Biochemist: The target is TsaE, a tRNA threonylcarbamoyladenosine biosynthesis protein from Candidatus Falkowbacteria, and the starting design is an 89-residue minibinder.

Target: MKSEYKMTTLQDTQRLAEQLAKKLQGGDVIGLIGNLGAGKTTFVQFLAHTLGIKQTVNSPTFNIIKVYAIKNHKSKIKNLIHIDAYRLHSAAELQALGVEEYFVDPHVVTVIEWADRVKKILPKDAMMIKIKLKKNGERIFSATSTALSQPRAFFPLPQSSHGTCLQ

Starting binder: MSEADREYTREELEALSRRPLVDVSPETLRGLLRAARREGVVAEVAHGNAEALAEMIEAARDPEVVAALEAARRNPDSVVVSFDPDRRR

Here is the predicted structure of the unmutated complex.
Amino acid sequence: MKSEYKMTTLQDTQRLAEQLAKKLQGGDVIGLIGNLGAGKTTFVQFLAHTLGIKQTVNSPTFNIIKVYAIKNHKSKIKNLIHIDAYRLHSAAELQALGVEEYFVDPHVVTVIEWADRVKKILPKDAMMIKIKLKKNGERIFSATSTALSQPRAFFPLPQSSHGTCLQ
Amino acid sequence: MSEADREYTREELEALSRRPLVDVSPETLRGLLRAARREGVVAEVAHGNAEALAEMIEAARDPEVVAALEAARRNPDSVVVSFDPDRRR
């Protein structure tokens, strides 16, 4: 199943990230795919902020893994794990660090930038979000599954005049 | 016991915020990252030749830490882990 959204402003992207954050559950894996500058890290920044992370979320282009704590005592999600696969030689490097244990942890949400580079280790129900930057400045967010399994049904139709769900 | 099973304390992780670790085994990294999750500590793992090490070197004041980070920068296979614990905010 595939959902497409046109984003013309930063606020459109923020609203999408906020809606996603409200539906996240422990063990959820989000893979982000898009060229350098497409907006992957900006999306993660909005997601993290909505989850209550107060630390600065930097681009991890040269980093491998960043572990964030969520201090909200009422949240079941206790950690956001932010992975950037851009400079990895293989998915085996992530496996050696035990990242697959995050995928089954009821308190962890994992977000992976450049997720196509490590697709073979991702769970079948991982949500893959492709971000394409158009020449006119619009971004197209497309959500699909890595294993043809349906993404969790949590991308509601955007309410903004610019966020349009395309079938 | 394996390094992945070691139970690092919050105080140990806070001490590591001042002295990033270079080239620890993947097994040790797994244990450290597991402890960071348990203790609510921010952790970062970076490649040795990453531009992020330049920021760590600039921020470091201890000459021994600077020397270790500079050595890691010269080895693209090096891995550096650092921690930014809750500073008693």

How does it sit?

Structural biologist: Its second strand pairs with the target's strand from Ile64 to Val67. Its second helix lies against the target's Ala96 to Tyr102, with arginines reaching Glu101 and Asp105, and its third helix touches the target's Phe62. Every structure and outcome here is a computed prediction, with no laboratory measurement behind it.

Biochemist: Take a binder with valine in place of Leu33, glycine in place of Arg37 and glutamate in place of Arg89. Is it stronger than the starting design?

Structural biologist: No, it is predicted to be far weaker, with no reliable placement. Leu33 grazes the target's Ile65, Val67 and Tyr102, while Arg37 forms salt bridges with Glu101 and Asp105 that glycine cannot make. Arg89 has no lasting contact. The blame can't be divided from this mutant alone.

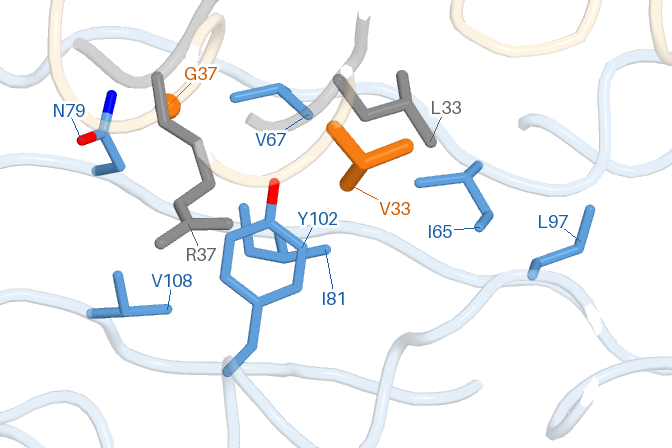
Glycine at 37 and valine at 33 near the target's Ile65, Val67 and Tyr102, with old side chains gray, new ones orange and target residues blue. In every panel, a dashed line is a polar contact in that particular model; the description keeps to bonds found in a majority of the models.

Biochemist: How would you label tyrosine in place of Arg37, asparagine in place of Glu44 and alanine in place of Val45?

Structural biologist: Severely detrimental in the prediction, and no convincing complex forms. The mutations remove the charges that pair with the target's Glu101, Asp105 and Lys66, and shrink the side chain resting on its Ile64 and Ile65. Any of those could matter.

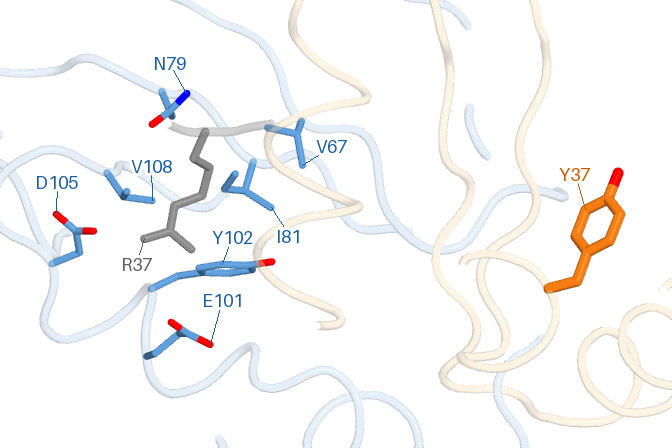
Tyrosine at 37, overlaid on the earlier pose, near the target's Glu101, Tyr102 and Asp105.

Biochemist: Do asparagine in place of Val42 and isoleucine in place of Val66 help or hurt?

Structural biologist: They help predicted binding, and this mutant becomes the incumbent. Val42 lies against the target's Gln55 and Lys66, whereas asparagine meets Tyr68 and hydrogen-bonds to the backbone of Ala69. That bond plausibly secures the end of the strand pairing. The binder's residue 66 stays clear of the target, though it may still contribute.

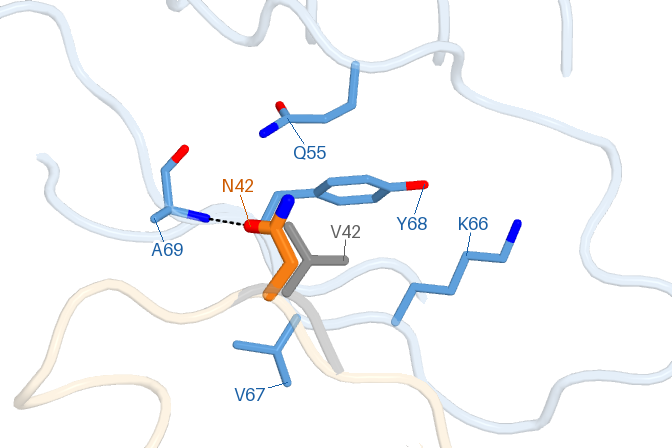
Asparagine at 42 among the target's Gln55, Lys66, Tyr68 and Ala69.

Biochemist: Does valine in place of Leu33, by itself, bring about stronger binding?

Structural biologist: No, modelled binding weakens drastically and the pose becomes uncertain. Leucine only brushes the target's Ile65, Val67 and Tyr102, so contacts hardly explain it. Valine is shorter and less suited to a helix, and may disturb how the binder's second helix sits.

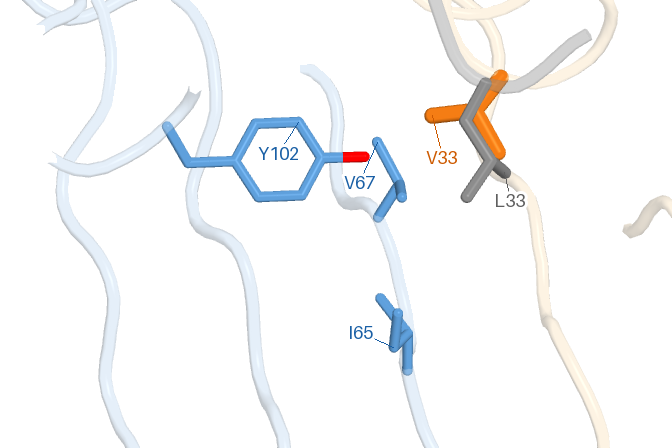
Valine at 33 facing the target's Ile65, Val67 and Tyr102.

Biochemist: Can glutamate in place of Arg34, with arginine in place of Glu51, be regarded as beneficial?

Structural biologist: No, the pair is predicted to be highly detrimental. Residue 51 touches the target's Phe62 either way, but residue 34 loses its salt bridge to Glu101. The bridges from the binder's Arg37 to Glu101 and Asp86 to Lys71 go too. I suspect the acidic patch repels the new glutamate.

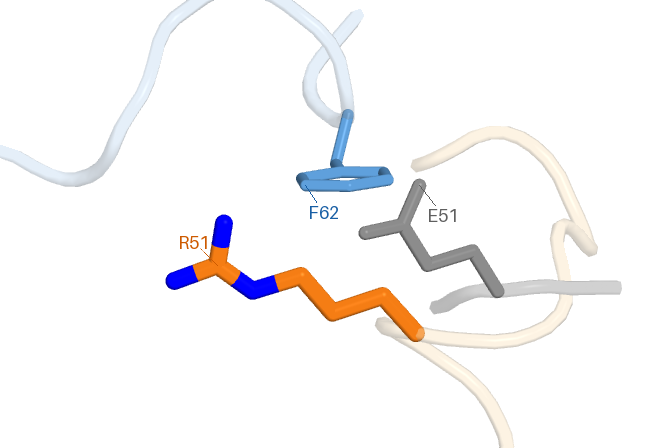
Arginine at 51 beside the target's Phe62, with the old binder overlaid on the new pose.

Biochemist: Do tyrosine in place of Leu33 and isoleucine in place of Ala46 weaken the interaction?

Structural biologist: Yes, greatly, as computed, leaving no dependable pose. Tyrosine may be too bulky where leucine skims the target's Ile65, Val67 and Tyr102. Isoleucine also adds bulk where alanine meets the target's Asn63, so the cause is unresolved.

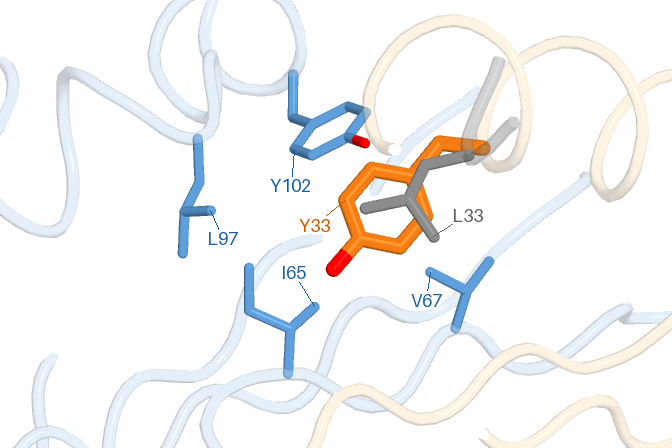
Tyrosine at 33 near the target's Ile65, Val67, Leu97 and Tyr102.

Biochemist: Is a mutant with glutamate in place of Leu33 and leucine in place of Ala52 stronger than the incumbent?

Structural biologist: No, it is expected to be much weaker, and it finds no settled position. Glutamate brings a charge to the largely hydrophobic surface that Leu33 faces, and leucine might crowd the target's Phe62, which Ala52 touches.

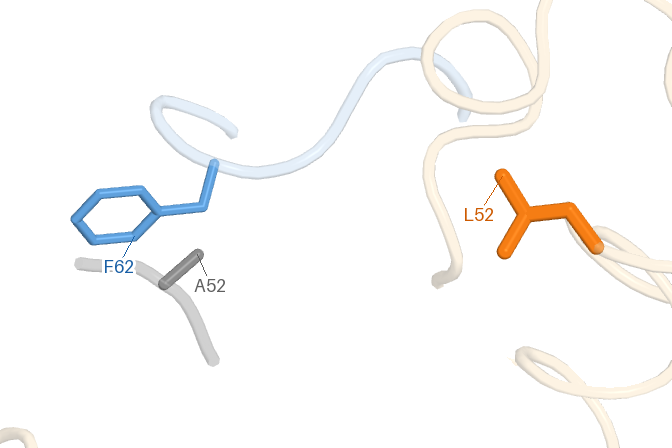
Leucine at 52, overlaid on the earlier pose, beside the target's Phe62.

Biochemist: What label does tyrosine in place of Pro26 get?

Structural biologist: Strongly detrimental, by prediction, with no trustworthy complex. Pro26, in the binder's second helix, rests on the target's Ala96. A large aromatic ring may not fit there, or the helix may depend on proline's rigidity.

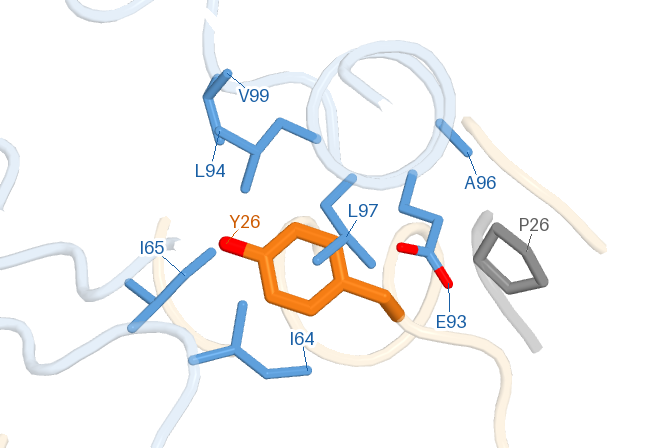
Tyrosine at 26, overlaid on the earlier pose, near the target's Leu94, Ala96 and Leu97.

Biochemist: How do you rate alanine in place of Glu44 with lysine in place of Asn49?

Structural biologist: They hurt modelled binding badly, and the placement is unreliable. Glu44 hydrogen-bonds to the target's Asn63 and leans on Lys66, and alanine's side chain cannot make that bond. The binder's Asn49 sits loosely by the target's Phe62 and Arg87, where lysine could meet charge repulsion.

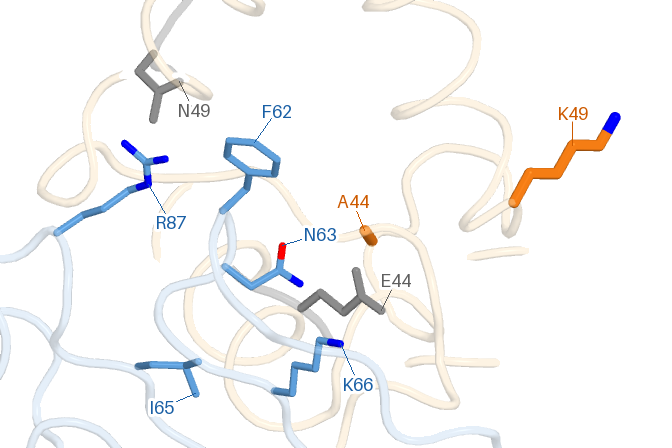
Alanine at 44 and lysine at 49, overlaid on the earlier pose, near the target's Phe62, Asn63, Lys66 and Arg87.

Biochemist: Does stronger binding result from lysine in place of Arg30 and glycine in place of Ala43?

Structural biologist: No, predicted binding falls steeply, without a credible pose. Arg30 hydrogen-bonds to the backbone of the target's Ala96 and lies along Leu97 and Gly98, which lysine may not reproduce despite its charge. Ala43 pairs with and touches the target's Val67, and flexible glycine could loosen that strand.

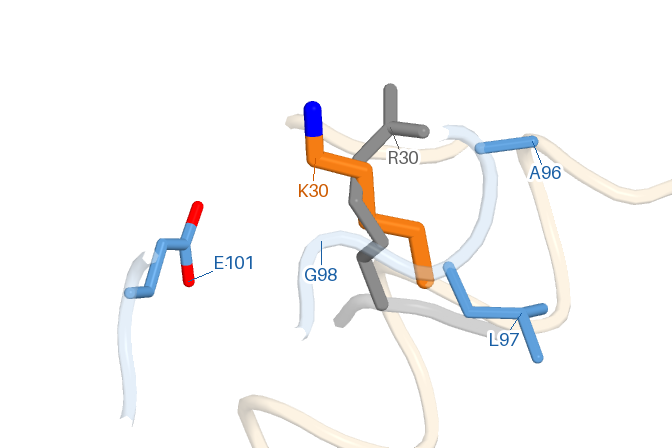
Lysine at 30 near the target's Ala96, Leu97, Gly98 and Glu101.

Biochemist: Is valine in place of Ala46 beneficial for engaging the target?

Structural biologist: Yes, it is predicted to be beneficial, and it joins the incumbent. Both residues touch the target's Asn63, but the binder's His47 and Ala50 now gain contact with Phe62. Valine favors strands, so it may steady this one and position the following loop.

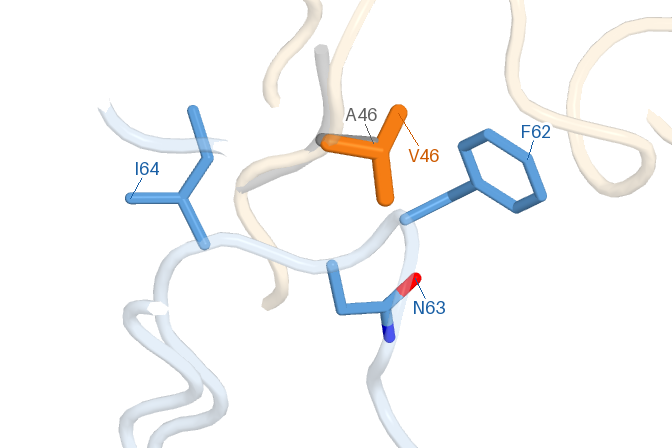
Valine at 46 beside the target's Phe62, Asn63 and Ile64.

Biochemist: Does aspartate in place of Glu44 weaken the interaction?

Structural biologist: Yes, in the prediction it does. Contact with the target's Lys66 becomes a salt bridge, and the binder's Ala52 reaches Phe62. However, His47 loses its backbone hydrogen bond to Phe62, Val45 leaves Ile64 and Pro26 leaves Ala96. Those losses seem to outweigh the gains here.

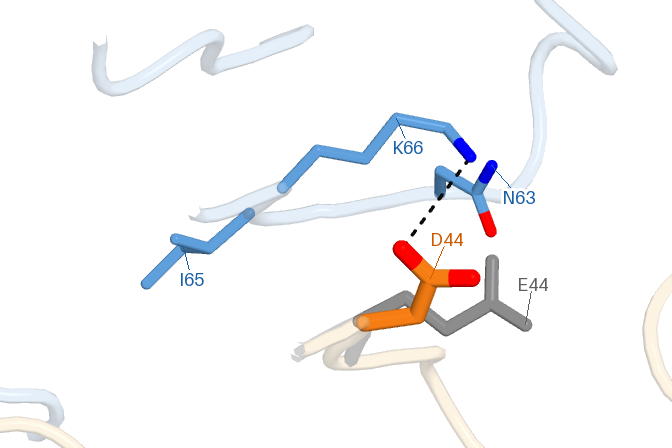
Aspartate at 44 near the target's Asn63, Ile65 and Lys66.

Biochemist: With isoleucine in place of Arg37 and alanine in place of Glu44, is the binder stronger?

Structural biologist: No, it is computed to be weaker. Isoleucine keeps arginine's contacts with the target's Asn79, Ile81 and Tyr102, and alanine still touches Lys66, but the salt bridges to Glu101 and Asp105 vanish. That suggests position 37 needs charge as well as bulk, although alanine may share the cost.

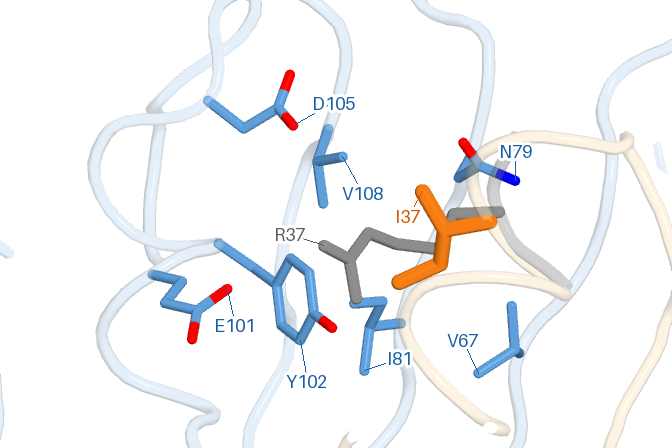
Isoleucine at 37 among the target's Asn79, Ile81, Glu101, Tyr102 and Asp105.

Biochemist: How would you label phenylalanine in place of Tyr8, aspartate in place of Glu44 and leucine in place of Arg73?

Structural biologist: About neutral for predicted binding, so the incumbent stays. The binder's residues 8 and 73 make no stable target contact. Aspartate bridges to the target's Lys66 and touches Asn63. The binder's Glu55 gains Phe62 and a salt bridge to Arg87, while its Asn49 and Ala50 leave Phe62 and Pro26 leaves Ala96. The changes may roughly cancel.

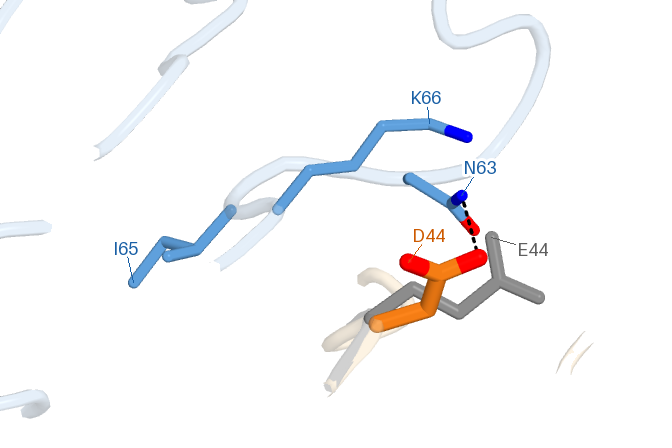
Aspartate at 44 with the target's Asn63, Ile65 and Lys66.

Biochemist: Do methionine in place of Pro26 and asparagine in place of Asp77 help or hurt?

Structural biologist: They hurt, according to the model. Methionine extends proline's contact with the target's Ala96 to Leu97, while residue 77 loses a faint touch on the target's His89. The binder's Glu51 gains Phe62 and Asn49 loses it. These contacts offer no clear explanation.

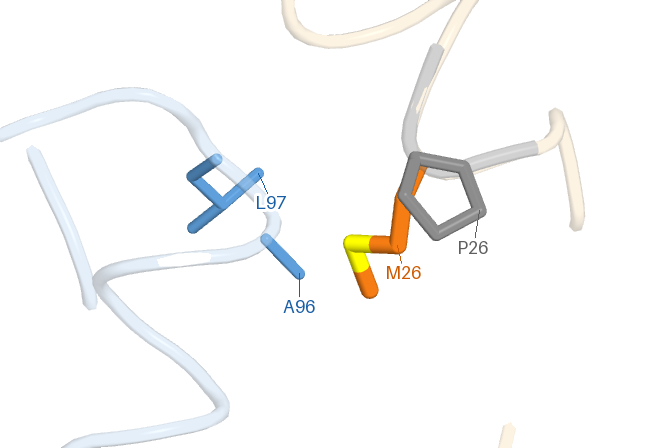
Methionine at 26 beside the target's Ala96 and Leu97.

Biochemist: Does lysine in place of Pro26 bring about stronger binding?

Structural biologist: No, binding is expected to weaken. Lysine also reaches both Ala96 and Leu97 on the target, while the binder's Val46 shifts from Asn63 to Phe62. Since every replacement at 26 accompanies a decline, I infer that proline's compact, rigid shape matters more than extra reach.

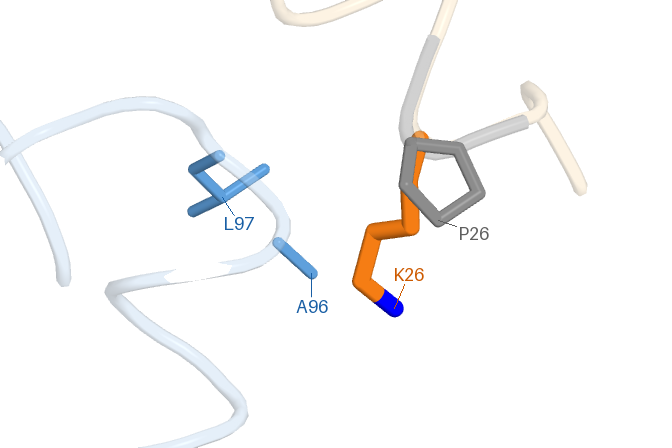
Lysine at 26 beside the target's Ala96 and Leu97.

Biochemist: Are aspartate in place of Glu44, proline in place of Gly48 and arginine in place of Met56 beneficial?

Structural biologist: Yes, they are predicted to be beneficial, and all are kept. Residue 44 still touches the target's Lys66. Positions 48 and 56 previously lacked steady contacts, but proline now rests on the target's Ile64 and arginine on Phe62. The binder's Ala52 and Glu55 engage Arg87, although its Pro26, Leu29 and Val46 lose contacts. Aspartate alone is unfavorable, so the gain probably involves proline, perhaps stiffening the loop, or arginine, or both.

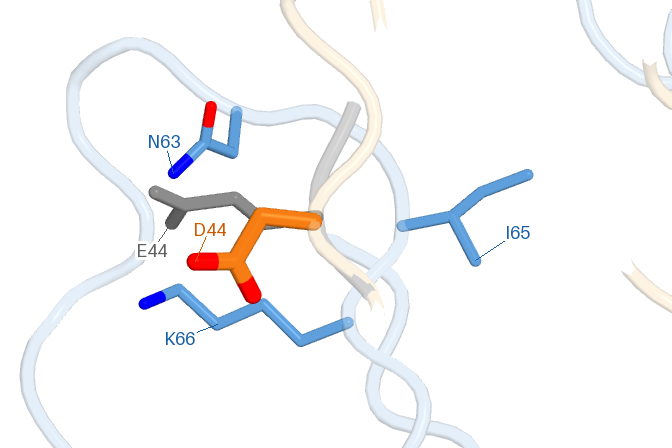
Aspartate at 44 alongside the target's Asn63, Ile65 and Lys66.

Biochemist: Which design is best overall?

Structural biologist: That one, which is predicted to bind far better than the start, with a confident interface. It carries Asn42, Asp44, Val46, Pro48, Arg56 and Ile66.

Final binder: MSEADREYTREELEALSRRPLVDVSPETLRGLLRAARREGVNADVVHPNAEALAERIEAARDPEVIAALEAARRNPDSVVVSFDPDRRR

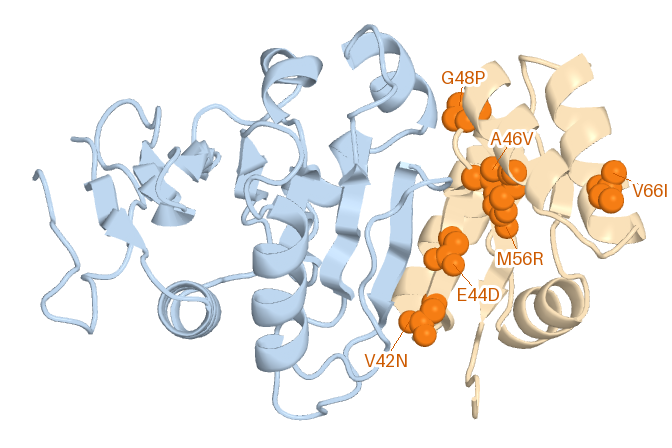
The final complex, with the target pale blue, the binder pale orange and the changed side chains as orange spheres.

Biochemist: So what does this target want from a binder?

Structural biologist: The predictions favor a well-formed strand, with the binder's Ala43 and Val45 pairing along the target's Ile64 to Val67, a hydrogen-bonding side chain at 42 and valine at 46. They favor arginines at 30, 34 and 37, the first for the backbone of the target's Ala96 and the others for its acidic Glu101 and Asp105. The binder's Asp86 supplies an acid for Lys71. Its His47, Pro48, Glu55 and Arg56 cover the target's Phe62, Ile64 and Arg87, though their separate contributions are unknown.

The predictions disfavor replacing the binder's Leu33 or Pro26, however modest their contacts look. Removing positive charge opposite the acidic patch, or trimming the strand's side chains at 43 and 45, also looks risky, though that evidence comes from combined mutations.